Biochemist: The target is the pollen allergen Lol p 3 from Lolium perenne: TKVDLTVEKGSDAKTLVLNIKYTRPGDTLAEVELRQHGSEEWEPMTKKGNLWEVKSAKPLTGPMNFRFLSKGGMKNVFDEVIPTAFTVGKTYTPEYN

The starting minibinder is: QLFRLLRGYRYVYTDENGITYYYTYTYYDPNNDYIYYDIRIEYYDENGKFNTVIHHKKIRRLH

Folding the sequences together gives this model.
């Protein structure tokens, strides 16, 4: 599974807007969740058009972990993908096999 | 009930909640000095549905 996460305009300390390129043969991305550093909780991102968005009442704390649910039912978790001090316009690519 | 050992995955243990853990192969990338490995987790949820979660991990080789 390969994913590229591009931080889009509209992102700030409390908002993360992502363009996600999800590549897995025969499968498609169904849900995206993020887990902040130090948190035990997975937070769902909302799909808005072709983008995924989350808004938080508190500044988001990185490095942020991501969990992707595919239509085939498998979940793929990537740790520490996007730092607290992310750059709008930058693409973050997690480790994968 | 067929619990397949997928090629490259090695069974580790099943915990008291019935969650089964597998360790998958590693490789070393000399360009960035990381070792990459996957942890596969399999379990049946409260509805009896089978679930698979793959954690994609990396660790920097220490110097």

Every structure and binding effect we discuss is a computer prediction, not a measurement.

The first step is Y36N with K57N. Binder Y36 rests against target E95, and binder K57 forms a salt bridge with target D79. Is this variant predicted to bind more strongly than the starting design?

Structural biologist: No, it is predicted to be weaker, with no reliable binding pose. Asparagine offers neither a ring nor a positive charge, so either loss could matter.

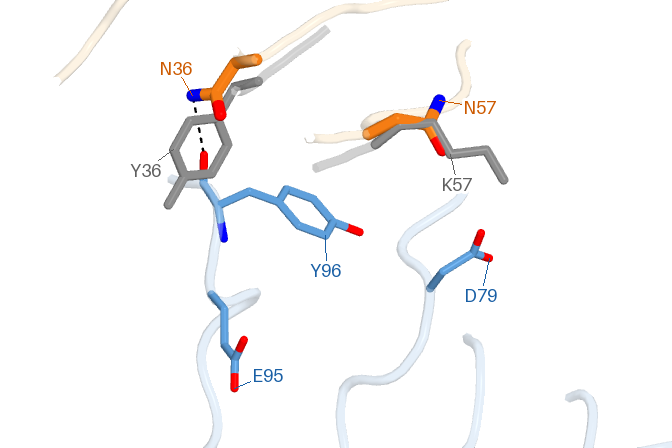
Y36N and K57N near target D79, E95 and Y96, with old side chains gray, new ones orange and target residues blue. These views use one predicted model apiece and draw its polar contacts as dashes; a bond that most other predictions lack is treated as absent in the text.

Biochemist: Binder D38 has no steady contact, while K58 salt-bridges to target E95. What happens to binding with D38I and K58R?

Structural biologist: Predicted binding goes down. Arginine keeps the charge, but the binder's placement is too uncertain for contacts to explain the drop.

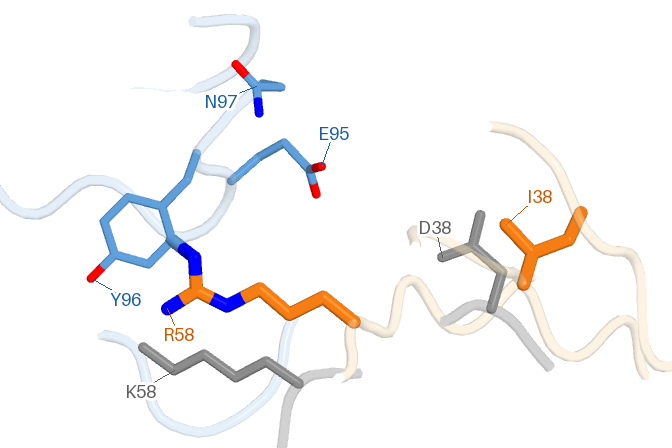
K58R and D38I near target E95, Y96 and N97.

Biochemist: I only have budget for variants that improve binding. Binder Y27 touches target N97, while binder H56 hydrogen-bonds to target N76, leans on F78 and pairs with V77's backbone. Does Y27E with H56Y qualify?

Structural biologist: It doesn't; modelled binding falls sharply, and no convincing complex forms. Two contact positions change together, so I can't separate their effects.

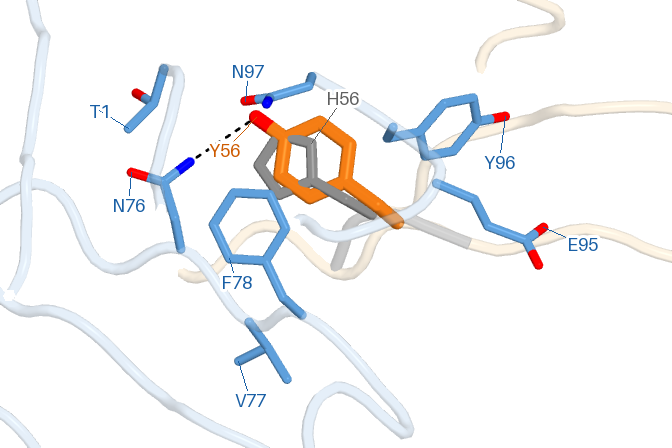
H56Y near target N76, V77 and F78.

Biochemist: Y27N, Y36K and H56T replace the rings touching target N97, E95 and F78, respectively. Do they improve recognition?

Structural biologist: No, predicted recognition is far worse, with no dependable pose. Losing three rings plausibly removes too much packing surface.

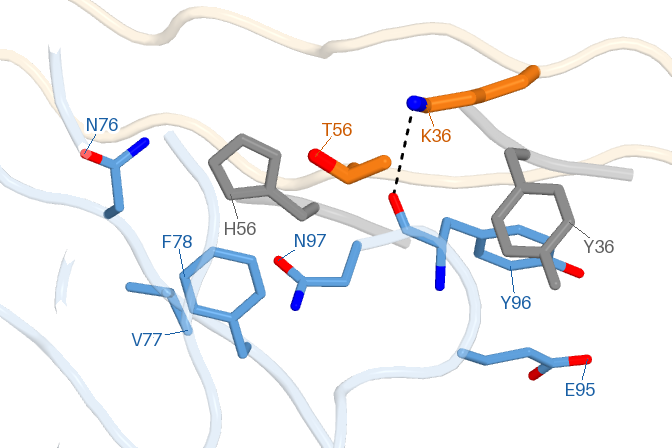
H56T and Y36K near target N76, F78 and E95.

Biochemist: Binder H55 lies against target V77, and K58 pairs with target E95. Is the H55Y, K58R variant stronger than the best design so far?

Structural biologist: Yes, slightly stronger in the prediction, so both mutations carry forward. Y55 still meets target V77, while R58 only grazes target E95. Those contacts don't explain the gain.

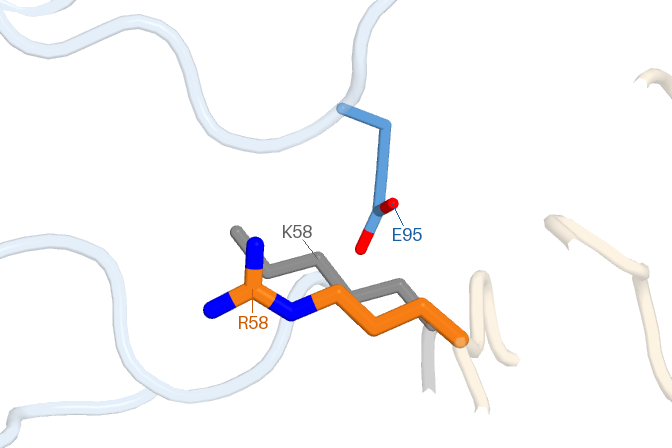
K58R beside target E95.

Biochemist: What happens with N32D, Y55H and H56Y? Binder N32 is a loop residue without a steady partner, Y55 touches target V77, and H56 engages target N76 and F78.

Structural biologist: Binding is predicted to drop steeply, and the pose is unclear. H56Y appears in another loss, but again alongside other mutations.

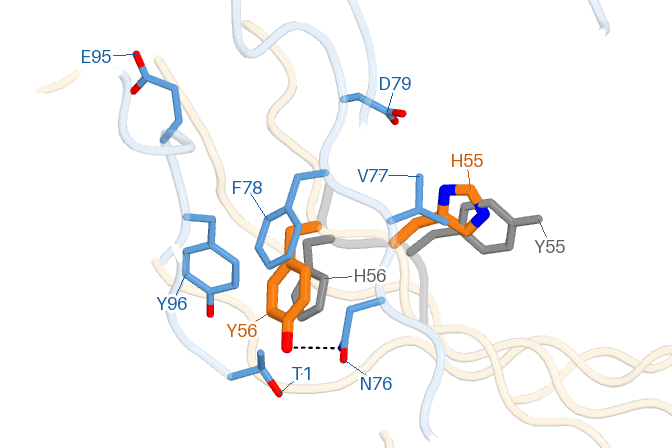
H56Y and Y55H near target N76, V77 and F78.

Biochemist: Binder Y27 now touches target Y96 and N97, hydrogen-bonding to the latter's backbone. H56 bonds to target N76, and K57 to target D79. Does Y27F with H56L and K57N earn a place in my budget?

Structural biologist: It doesn't; computed binding is far weaker, with no trustworthy pose. Each mutation removes a group that makes a polar contact, which may explain the loss.

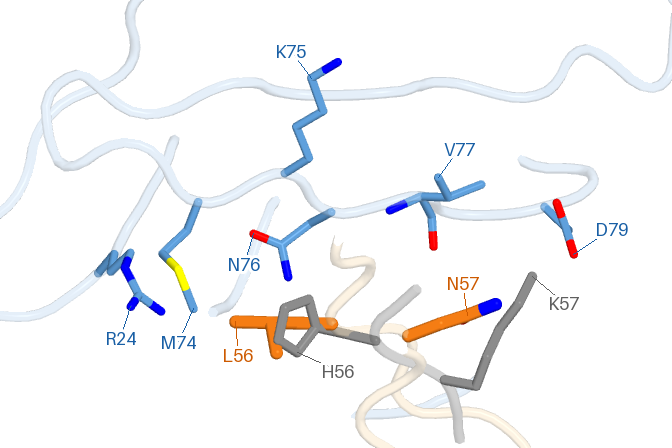
H56L and K57N near target N76, V77 and D79, with the old binder laid onto the new pose.

Biochemist: Binder G8 and P30, in the first and second strands, make no steady contact, while H56 sits against target N76 and F78. Do G8Q, P30G and H56Y improve recognition?

Structural biologist: Yes, predicted recognition improves, and all three are kept. Y56 preserves histidine's contacts and also reaches target Y96 and N97. Binder F3 and Y28 now pack against target Y96, and binder D38 hydrogen-bonds to it. Q8 and G30 gain no partners. Since H56Y also features in two large losses, they may help indirectly, adjusting the sheet to accommodate tyrosine.

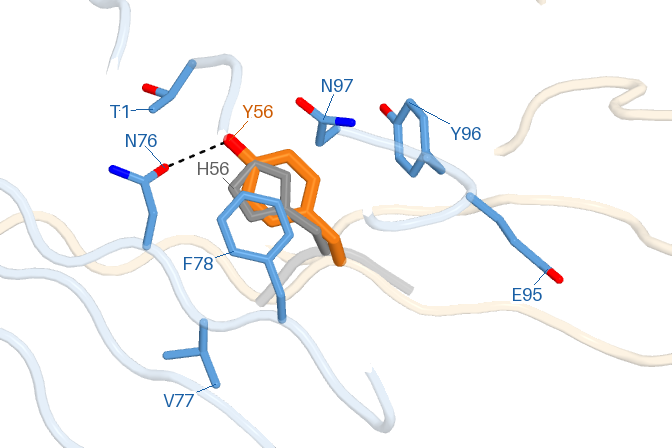
H56Y near target N76, F78, Y96 and N97.

Biochemist: D38Q changes that partner of target Y96, while Y55H and Y56H restore the histidines beside target V77 and N76. Is this variant stronger?

Structural biologist: No, it is predicted to be about equivalent, so it isn't kept. Q38 still hydrogen-bonds to target Y96, H55 touches target V77, and H56 reaches target Y96, though not N97. Tyrosine seems dispensable at both positions here.

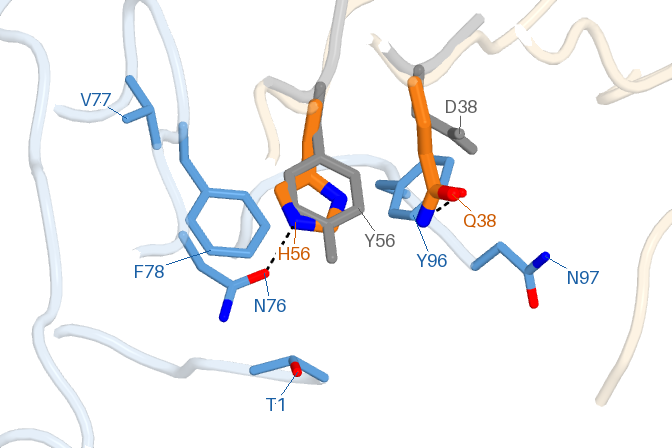
Y56H and D38Q near target N76, F78 and Y96.

Biochemist: Binder D38 bonds to target Y96, I54 packs against target M74, and R58 now salt-bridges to target E80 and E95. What happens with D38V, I54Y and R58N?

Structural biologist: Expected binding goes far down, without a credible pose. Valine cannot make the side-chain hydrogen bond, asparagine lacks the charge, and tyrosine might crowd target M74. Any could contribute.

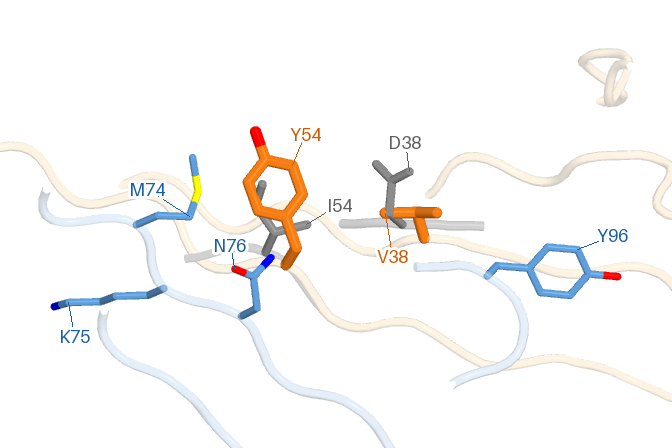
I54Y and D38V near target M74, K75 and Y96.

Biochemist: Binder Y37 just brushes target Y96, T52 touches target M74 and pairs with K75's backbone, and R58 meets the two target glutamates. Is Y37I with T52F and R58N worth funding?

Structural biologist: No; predicted binding is much weaker and the placement uncertain. The charge at 58 is lost again, and phenylalanine may be too bulky to replace a small, strand-favoring threonine.

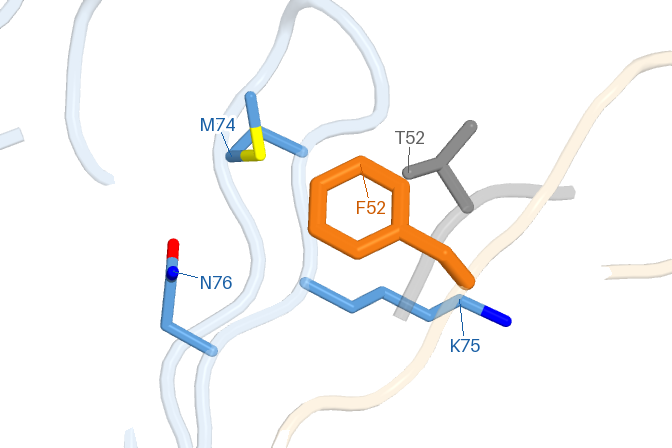
T52F near target M74, K75 and N76.

Biochemist: Do Y36I, Y56R and R58K improve recognition? Binder Y36 lies against target E95 and Y96, Y56 nestles among target N76, F78, Y96 and N97, and R58 pairs with target E80 and E95.

Structural biologist: No, modelled recognition worsens greatly, with no clear pose. Lysine at 58 suits the starting design, so I suspect the lost rings.

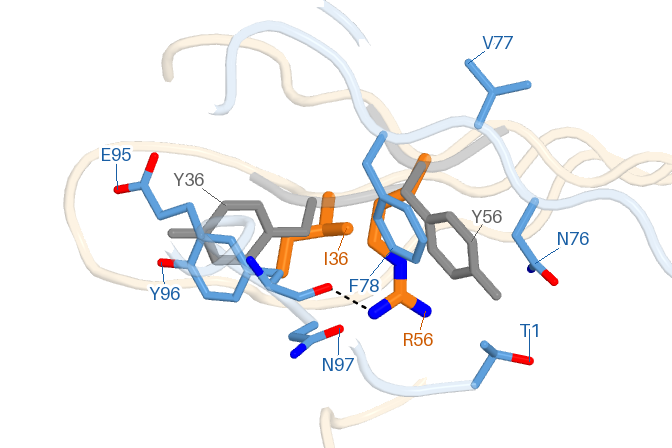
Y56R and Y36I near target F78, E95 and Y96.

Biochemist: Binder F3 and D38 both contact target Y96, and T52 touches target M74. Is the F3M, D38Y, T52Q variant stronger than the best design so far?

Structural biologist: No, it is predicted to be far weaker, and it can't be placed reliably. Disturbing two separate parts of the interface may be too much.

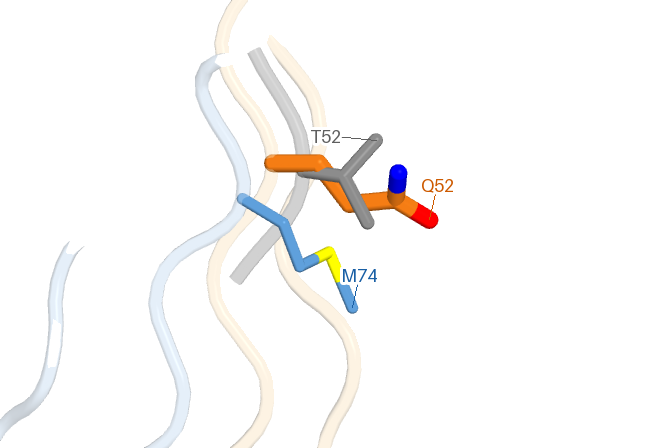
T52Q beside target M74.

Biochemist: Binder Y9, in the first strand, has no steady partner, while D38 hydrogen-bonds to target Y96. What happens with Y9I and D38R?

Structural biologist: Predicted binding goes up slightly, and both carry forward. R38 hydrogen-bonds to the backbone of target N97, while I9 makes no lasting contact. Binder Y37 and K57 gain backbone hydrogen bonds with target Y96, although binder Y28 loses touch with it. Arginine's reach may suit the target's tail, but its effect isn't isolated.

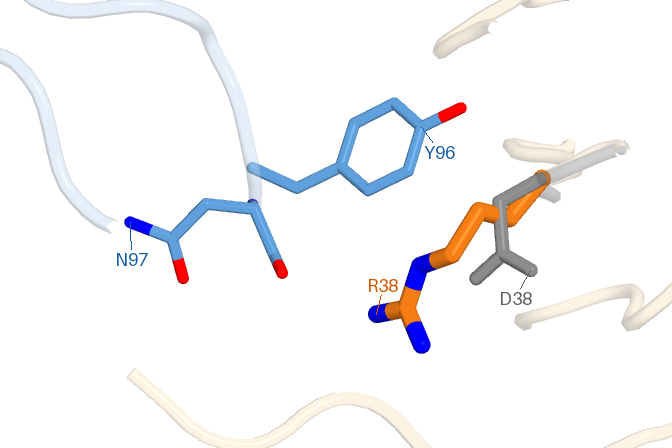
D38R near target Y96 and N97.

Biochemist: Does R38T with Y56H and R58K qualify for my budget? R38 holds target N97's backbone, Y56 sits among target N76, F78 and the tail, and R58 bridges to target E80 and E95.

Structural biologist: It doesn't; computed binding is about flat, so the design is unchanged. T38 has no steady partner, but H56 hydrogen-bonds to target N76 and N97, and K58 keeps the bridge to target E95. Gains and losses may cancel.

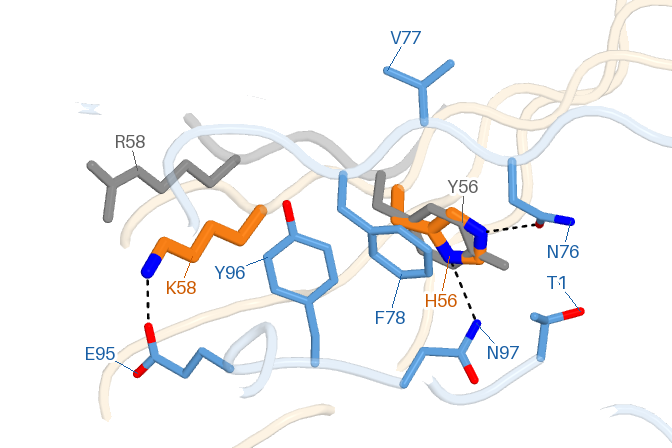
Y56H and R58K near target N76, E95 and N97.

Biochemist: Binder Y55 touches target V77, R58 pairs with target E80 and E95, and loop residue L62 has no steady contact. Do Y55H, R58K and L62H improve recognition?

Structural biologist: Yes, predicted recognition improves, and all three are kept. H55 still meets target V77, K58 bridges only to target E95, and binder Y36 gains a hydrogen bond to that glutamate. H62 finds no steady partner. The new bond may help, but two of these mutations undo an earlier slight gain, so context or L62H probably matters.

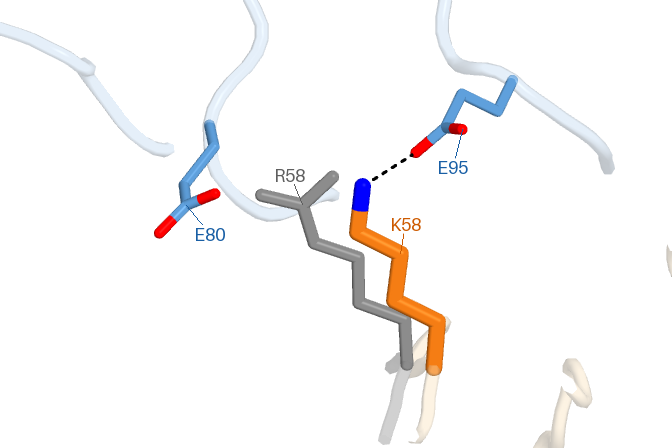
R58K near target E80 and E95.

Biochemist: Which design is best overall?

Structural biologist: That one, carrying G8Q, Y9I, P30G, D38R, H56Y and L62H: QLFRLLRQIRYVYTDENGITYYYTYTYYDGNNDYIYYRIRIEYYDENGKFNTVIHYKKIRRHH

It is predicted to bind far better than the start, with moderate confidence in its interface.

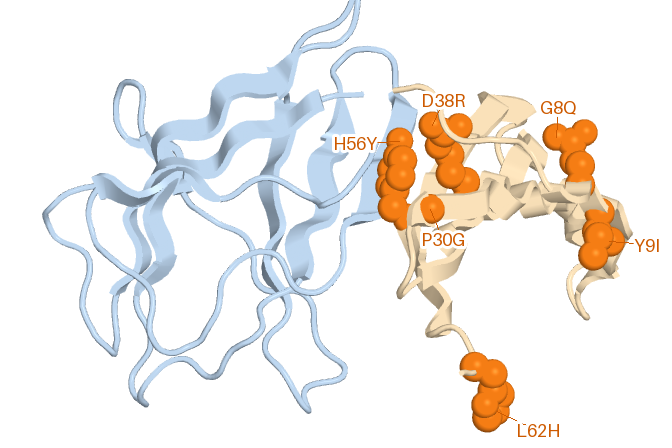
The final complex, with the target pale blue, the binder pale orange and side chains that differ from the start as orange spheres.

Biochemist: So what does this target want from a binder?

Structural biologist: The predictions favor a strand that pairs with the target's own. In the binder's fourth strand, T52, I54 and Y56 make backbone hydrogen bonds with target K75 and V77, while the branched T52 and I54 side chains cover target M74. Histidine or tyrosine suits binder position 55, against target V77, and also 56, where a polar ring can both bond to target N76 and pack against F78. Positive charges complement the nearby acids: lysine at 57 for target D79, and lysine or arginine at 58 for target E95.

They also favor holding the target's E95, Y96 and N97 tail, here through binder F3, Y36, Y37 and R38. Position 38 also tolerates aspartate, glutamine or threonine.

Avoid losing the ring at binder 36 or 56, neutralizing 57 or 58, enlarging 52 or 54, or putting hydrophobic or aromatic residues at 38. Those changes accompany predicted losses, but always with other mutations, so each warning remains an inference.